# Reading a minibinder interface, substitution by substitution

The starting design is a 70-residue helical minibinder that lays its first two helices against a DUF4442 domain-containing protein from Bacteroidota. All structures and outcomes here are computed predictions, not measurements.

Target: MNKLRIYYQKARGSTFYRWLFNQVLWRTVPFNHPHKLRVSGFEEDALTIEAPYKRANLNHVKGIHACLLATLCEYAVGLSLMLQIDPRQYRLLLKSIHMTYHYQVRSTVKIRWGITAGAIEEIKQALNNSDAILKTFTAEVYDVAGNHICTGEIEWQLKAWNKVTTSAP

Starting design: DFDDDDEDIIELLDILLESFEEDGDEDIKGDIIEAIEVLVKQIKKTDNPEVQRRYIEVILRLYDILEKKQ

Co-folded model of the target and the binder:
């Protein structure tokens, strides 16, 4: 049983669990803590992550920093995958990020991202037949008015840990 | 007496406490203060005395951590 998914499911029903879930995530992924990247939506097959408009997230012209937007995309996809694919059984390695920036933004931004149970099952079946797979996911960031700010193509390698020959936990 | 949800909450709070004790980062003091405030509000919302007692214990440990970082 994936404990991260258990806590996520409890957070769907409780504001206190949502607060606690984010507190633990900030300690688990400390890079995200200074930027206050927060899971704010808890759907069955999708999550929403927000990045606030705050000084730590800004570039030199007071827009949201391009690398913060890339981090937001990577975090949404990566966390969603970890909720569906147990990271103790599968190695998830970020291989590349390709970003396209459409508009400068000076407000809170958010991304809603999800993957269906069927798509996850296809990934697991492919891993039964291959040592590793490489998959690219498309992620889109929006501002508070619903404008499409940027698009990320987030490329992940997935491999079962029992087939990793270079390192293991 | 605790149900399964109470046990999971306490487990997560223990993880958080352990992280605060180990973290040397100056910016966690605000997070500790926030955690105290949230738990005080949560005590008012629960009617289980054992849960209230455990939240109080966590609050006291958070104050101890905060004092050591000053």
């Amino acid at each position: 049983m994936n404990k991260l998914r258990i806590y996520y499911q409890k957070a769907r029903g409780s504001t206190f669990y949502r607060w606690l879930f984010n507190q633990v995530l900030w300690r688990t992924v400390p890079f995200n803590h200074p930027h206050k990247l927060r899971v704010s939506g808890f759907e069955e097959d999708a999550l929403t992550i927000e990045a606030p408009y705050k000084r730590a997230n800004l570039n030199h012209v007071k827009g949201i920093h391009a690398c913060l937007l890339a981090t937001l995309c990577e975090y949404a996809v990566g966390l969603s995958l970890m909720l569906q694919i147990d990271p103790r059984q599968y190695r998830l390695l970020l291989k590349s990020i390709h970003m396209t920036y459409h508009y400068q933004v000076r407000s809170t931004v958010k991304i809603r991202w999800g993957i269906t149970a069927g798509a996850i099952e296809e990934i697991k079946q492919a891993l039964n037949n291959s040592d590793a797979i490489l998959k690219t996911f498309t992620a889109e960031v929006y501002d508070v008015a619903g404008n499409h700010i940027c698009t990320g193509e987030i490329e992940w390698q997935l491999k079962a840990w029992n087939k990793v020959t270079t390192s293991a936990p | 007496d605790f149900d399964d949800d109470d046990e999971d909450i306490i487990e997560l709070l223990d993880i958080l406490l352990e992280s605060f004790e180990e973290d040397g980062d100056e910016d966690i003091k605000g997070d500790i203060i926030e955690a105290i405030e949230v738990l005080v509000k949560q005590i008012k919302k629960t009617d289980n005395p054992e849960v209230q007692r455990r939240y109080i214990e966590v609050i006291l440990r958070l104050y101890d951590i905060l004092e050591k970082k000053q």

Binder helix 1 runs along target Y7, Y17, L20 and V24 to R27. Helix 2 covers target F16 and W19, and acidic binder residues meet target lysines at both ends. Substitutions always refer to the binder. Each variant is built on, and compared with, the reference: the best design so far.

## D31→N, V38→H, L39→Y

Problem: How does this variant compare with the reference in predicted affinity?

Solution: It falls far short, with no reliable pose. In helix 2, D31 forms salt bridges with target R27 and K36, while V38 and L39 cover target F16. Losing the charge and making that cover more polar may both hurt.

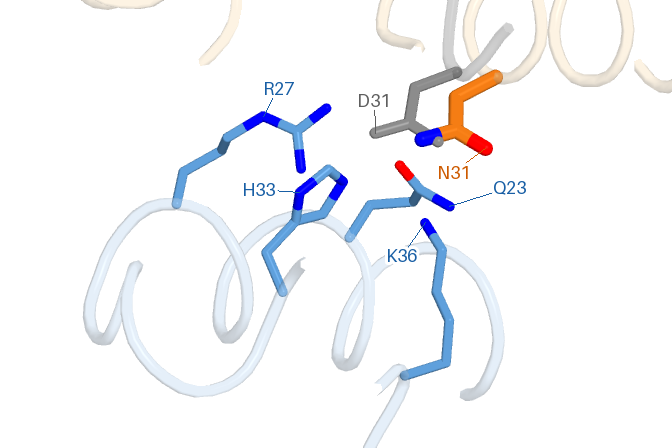
D31→N overlaid on the earlier pose, with the old side chain gray, the new orange, and target Q23, R27, H33 and K36 blue. The close-ups each come from a single predicted structure, whose polar contacts are dashed; the text goes by what most predictions agree on, which may be fewer bonds.

## D4→N, E11→L, D27→P

Problem: Is predicted binding preserved, improved or reduced?

Solution: Reduced. Leucine cannot keep E11's salt bridge to target K3 or hydrogen bond to target Y7. Positions 4 and 27 contribute little contact, though proline might disturb helix 2.

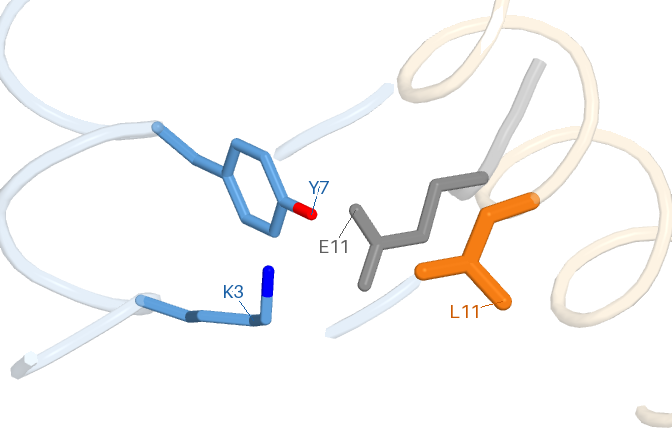
E11→L beside target K3 and Y7.

## L12→S, E34→Y, Y55→I

Problem: What is the modelled consequence for binding?

Solution: Greatly reduced binding, and no dependable placement. Serine is probably too small and polar to replace L12 among target Y7, L20 and V24. The variant also removes E34, which hydrogen-bonds to target W19, and helix 3's Y55, which grazes target F16.

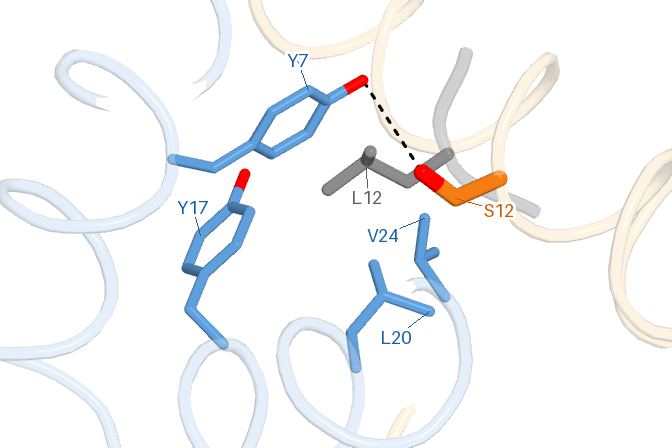
L12→S with target Y7, Y17, L20 and V24.

## E11→W, L16→S, D31→Y

Problem: What should we expect if we introduce these?

Solution: Predicted binding drops sharply, leaving the pose uncertain. Two salt-bridging acids disappear, along with the leucine lying against target Q23 and R27. Any of these losses could matter.

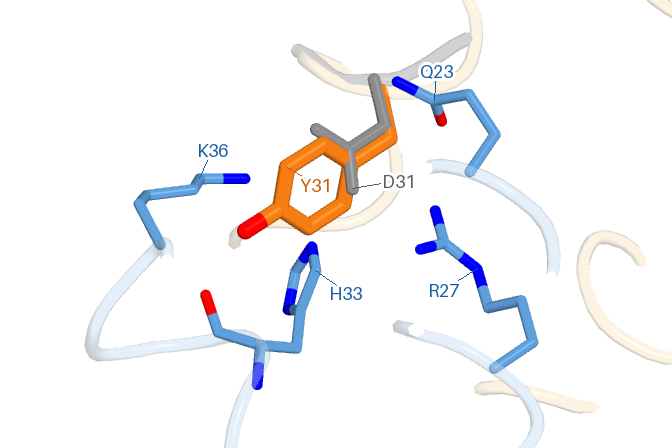
D31→Y overlaid on the earlier pose, near target Q23, R27, H33 and K36.

## K41→R

Problem: Does predicted binding survive intact?

Solution: Yes, essentially unchanged. This helix 2 position keeps its charge, and neither side chain holds a target contact. The reference keeps lysine.

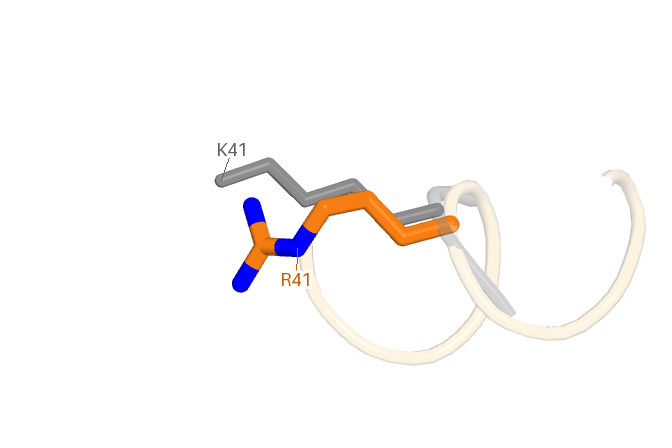
K41→R, with no target residue close enough to show.

## E11→D, I15→T, F20→I

Problem: How does modelled affinity compare?

Solution: It falls far below the reference, without a trustworthy pose. All three helix 1 side chains shrink. Aspartate may not reach target K3, threonine adds polarity near target V24, and isoleucine lacks the ring that rests on target R27.

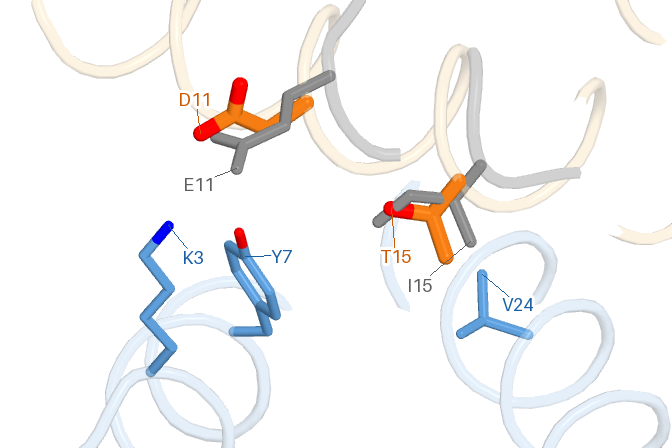
E11→D and I15→T with target K3, Y7 and V24.

## I9→V, I28→Y, V38→I

Problem: Does computed binding hold, rise or fall?

Solution: It falls. Positions 9 and 38 keep their aromatic partners, and Y28 adds packing against target R27 and H33. The contacts do not explain the decline.

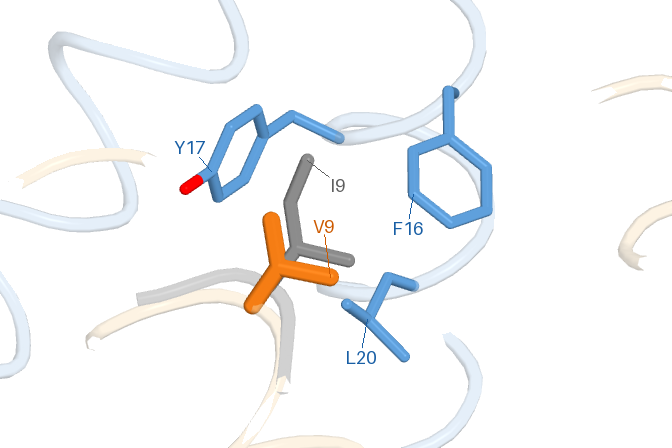
I9→V near target F16, Y17 and L20.

## I9→L

Problem: What does this do to predicted binding?

Solution: It enhances it, and L9 enters the reference. Both isomers contact target F16 and Y17, so leucine's shape or greater helix propensity may be responsible. Binder I15 now meets target V24 in place of L12, and D5 loses a backbone hydrogen bond to target Y17.

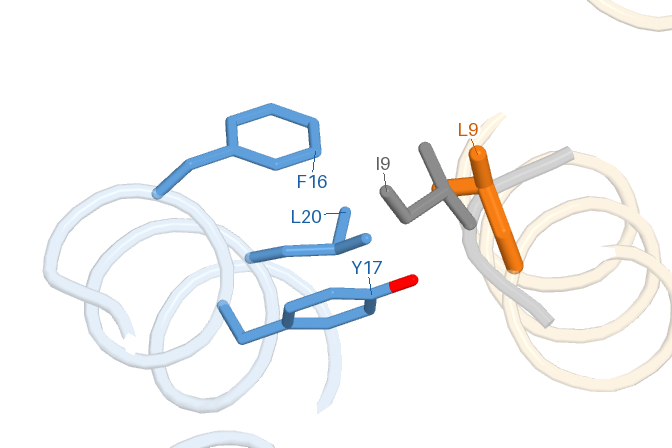
I9→L near target F16, Y17 and L20.

## D8→L, I28→V, Q42→E

Problem: Suppose we make these substitutions; what happens?

Solution: Modelled binding decreases. L8 reaches target I6 but gives up the salt bridge to target K10. V28 still only brushes target R27, while E42 puts a charge against target F16, possibly at a cost.

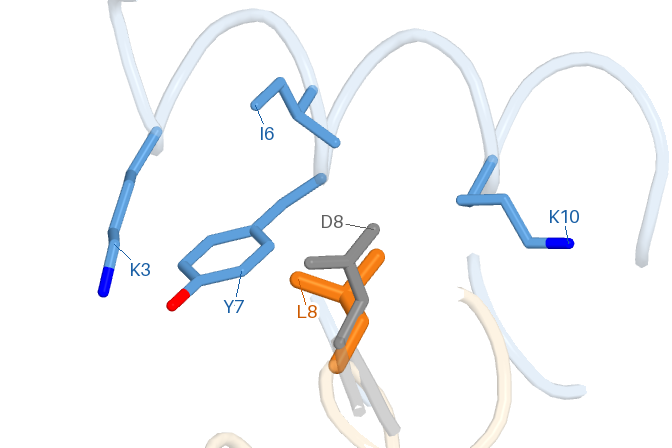
D8→L with target K3, I6, Y7 and K10.

## L17→V, L39→F, Q42→E

Problem: Does binding come through intact in the model?

Solution: No, it weakens. F39 adds target W19 to its contact with F16, but binder D8's salt bridge disappears. Position 17 makes no lasting contact. E42 is again a suspect, though never tested alone.

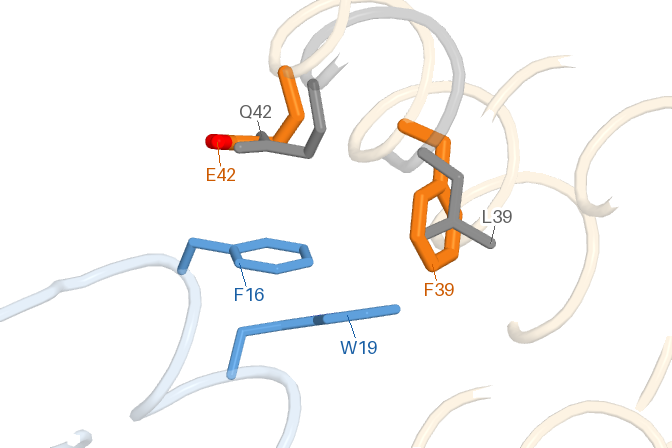
L39→F and Q42→E against target F16 and W19.

## D8→M, I15→F, L17→V

Problem: Where does this variant stand in predicted affinity?

Solution: It outperforms the reference, and all three substitutions carry forward. M8 rests on target Y7 without the K10 salt bridge, and V17 stays off the interface. F15 spans target V24 and R27, and binder S19 gains a backbone hydrogen bond to that arginine. Broader packing there may outweigh several lost polar contacts.

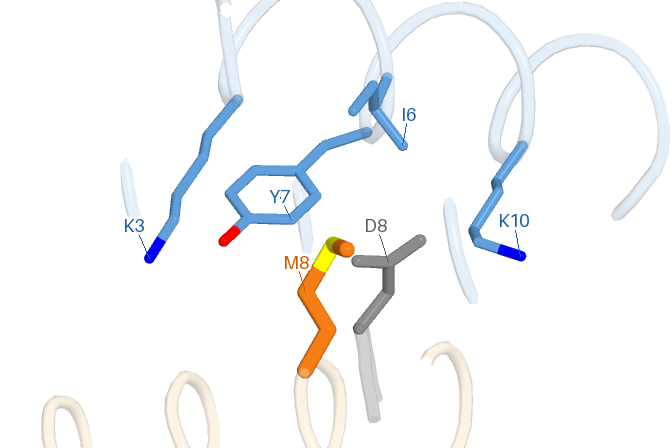
D8→M with target K3, I6, Y7 and K10.

## D25→N, D27→S, D31→E

Problem: Is modelled binding preserved, improved or reduced?

Solution: Preserved, and the reference stands. E31 keeps the bonds to target H33 and K36 and bridges to target R27, while binder S19 and D23 lose their bonds to that arginine. The exchange may balance out. N25 and S27 hold no target contacts.

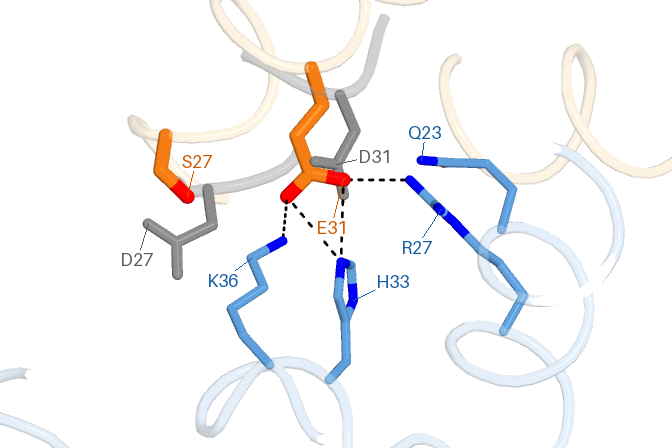
D31→E and D27→S near target Q23, R27, H33 and K36.

## L39→T

Problem: What is the predicted effect on binding?

Solution: Reduced binding. The shorter, more polar threonine loses leucine's contact with target F16. New contacts from binder D31 and E34 apparently cannot compensate.

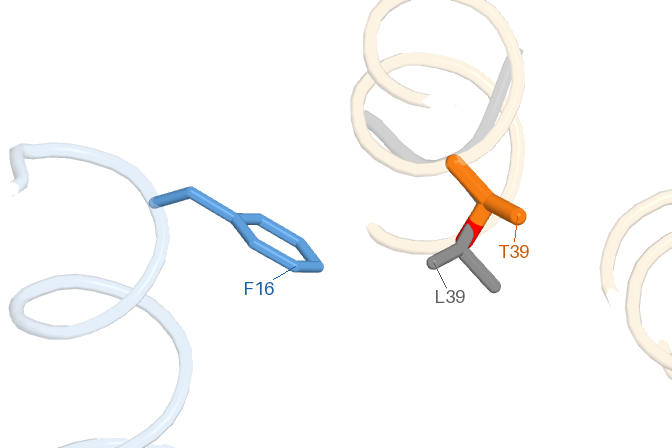
L39→T beside target F16.

## I28→V, K29→I, Y55→F

Problem: What happens when these go in together?

Solution: Predicted binding increases, and all three join the reference. Contacts offer no explanation: V28 skims target R27, F55 skims target F16, and I29 has no stable target partner. The benefit may lie in the binder's own packing.

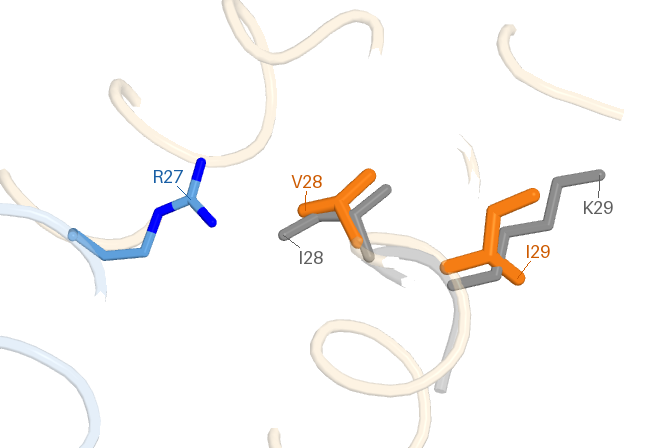
I28→V and K29→I near target R27.

## M8→R, L16→F, D27→P

Problem: Does computed binding remain intact?

Solution: No, it weakens greatly. R8 loses contact with target K10, perhaps through charge repulsion. F16 on the binder reaches target W19, but binder S19 and D23 lose their bonds to target R27. Proline again enters helix 2 without engaging the target.

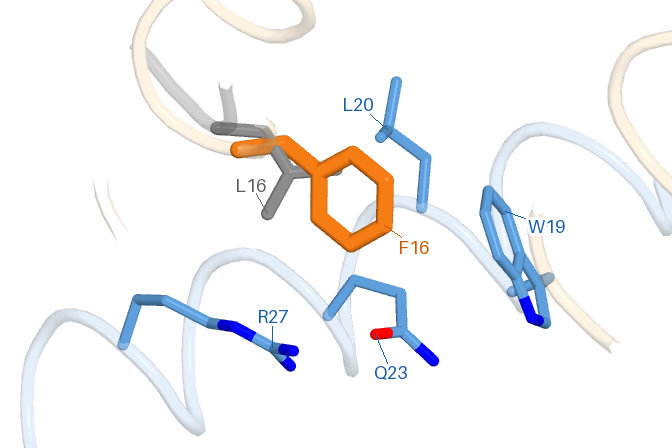
L16→F among target W19, L20, Q23 and R27.

## F15→I

Problem: How does this reversion compare in predicted affinity?

Solution: It falls far short. Phenylalanine covers target V24, R27 and T28; isoleucine holds none of them. Binder L16's packing and S19's backbone bond to target R27 also vanish, suggesting that the ring supports its neighbors' contacts too.

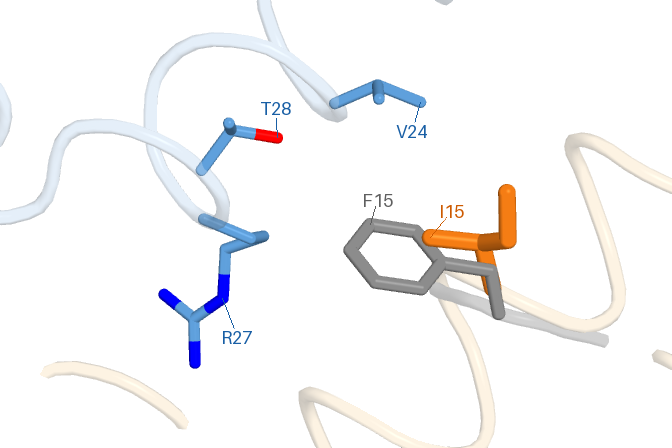
F15→I with target V24, R27 and T28.

## F20→E, V28→Y, Q42→L

Problem: Is predicted binding maintained, strengthened or weakened?

Solution: Greatly weakened. E20 trades ring packing on target R27 for a salt bridge, Y28 hydrogen-bonds to the backbone of target W26, and L42 stays on target F16. Binder L9 loses target Y17, and S19 loses its backbone bond. The new bonds may not repay these losses.

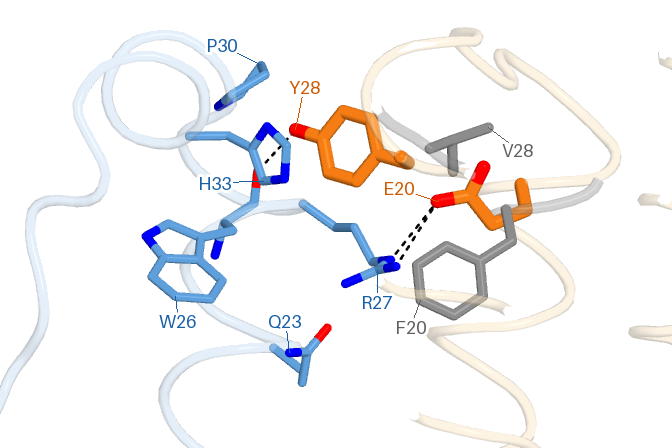
V28→Y and F20→E with target Q23, W26, R27, P30 and H33.

## What this target wants

The best design combines D8→M, I9→L, I15→F, L17→V, I28→V, K29→I and Y55→F. Its interface is confidently modelled, and its predicted binding is far better than the starting design's.

Final design: DFDDDDEMLIELLDFLVESFEEDGDEDVIGDIIEAIEVLVKQIKKTDNPEVQRRFIEVILRLYDILEKKQ

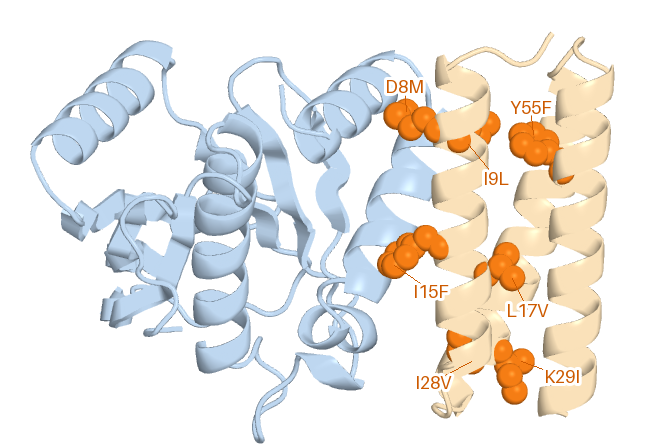
The final complex, target pale blue and binder pale orange, with substituted side chains as orange spheres.

The predictions favor a continuous nonpolar face on helix 1. Single substitutions support leucine at 9, against target F16 and Y17, and phenylalanine at 15, across target V24, R27 and T28. Binder M8 and L12 extend that face over target Y7, while L16, S19, F20 and D23 surround target R27 with packing and polar bonds.

On helix 2, the predictions favor leucine over threonine at 39, which covers target F16 alongside V38 and Q42. Binder E34 and A35 meet target W19. At the edges, D5 pairs with target K10, and either acid at 31 serves target H33 and K36.

Avoid shrinking the nonpolar side chains at 15 and 39. Small polar residues at 12 or 16, proline at 27, tyrosine at 28, glutamate at 42 and loss of the acid at 31 also accompany weaker predicted binding, though only in combinations, so their individual costs remain uncertain.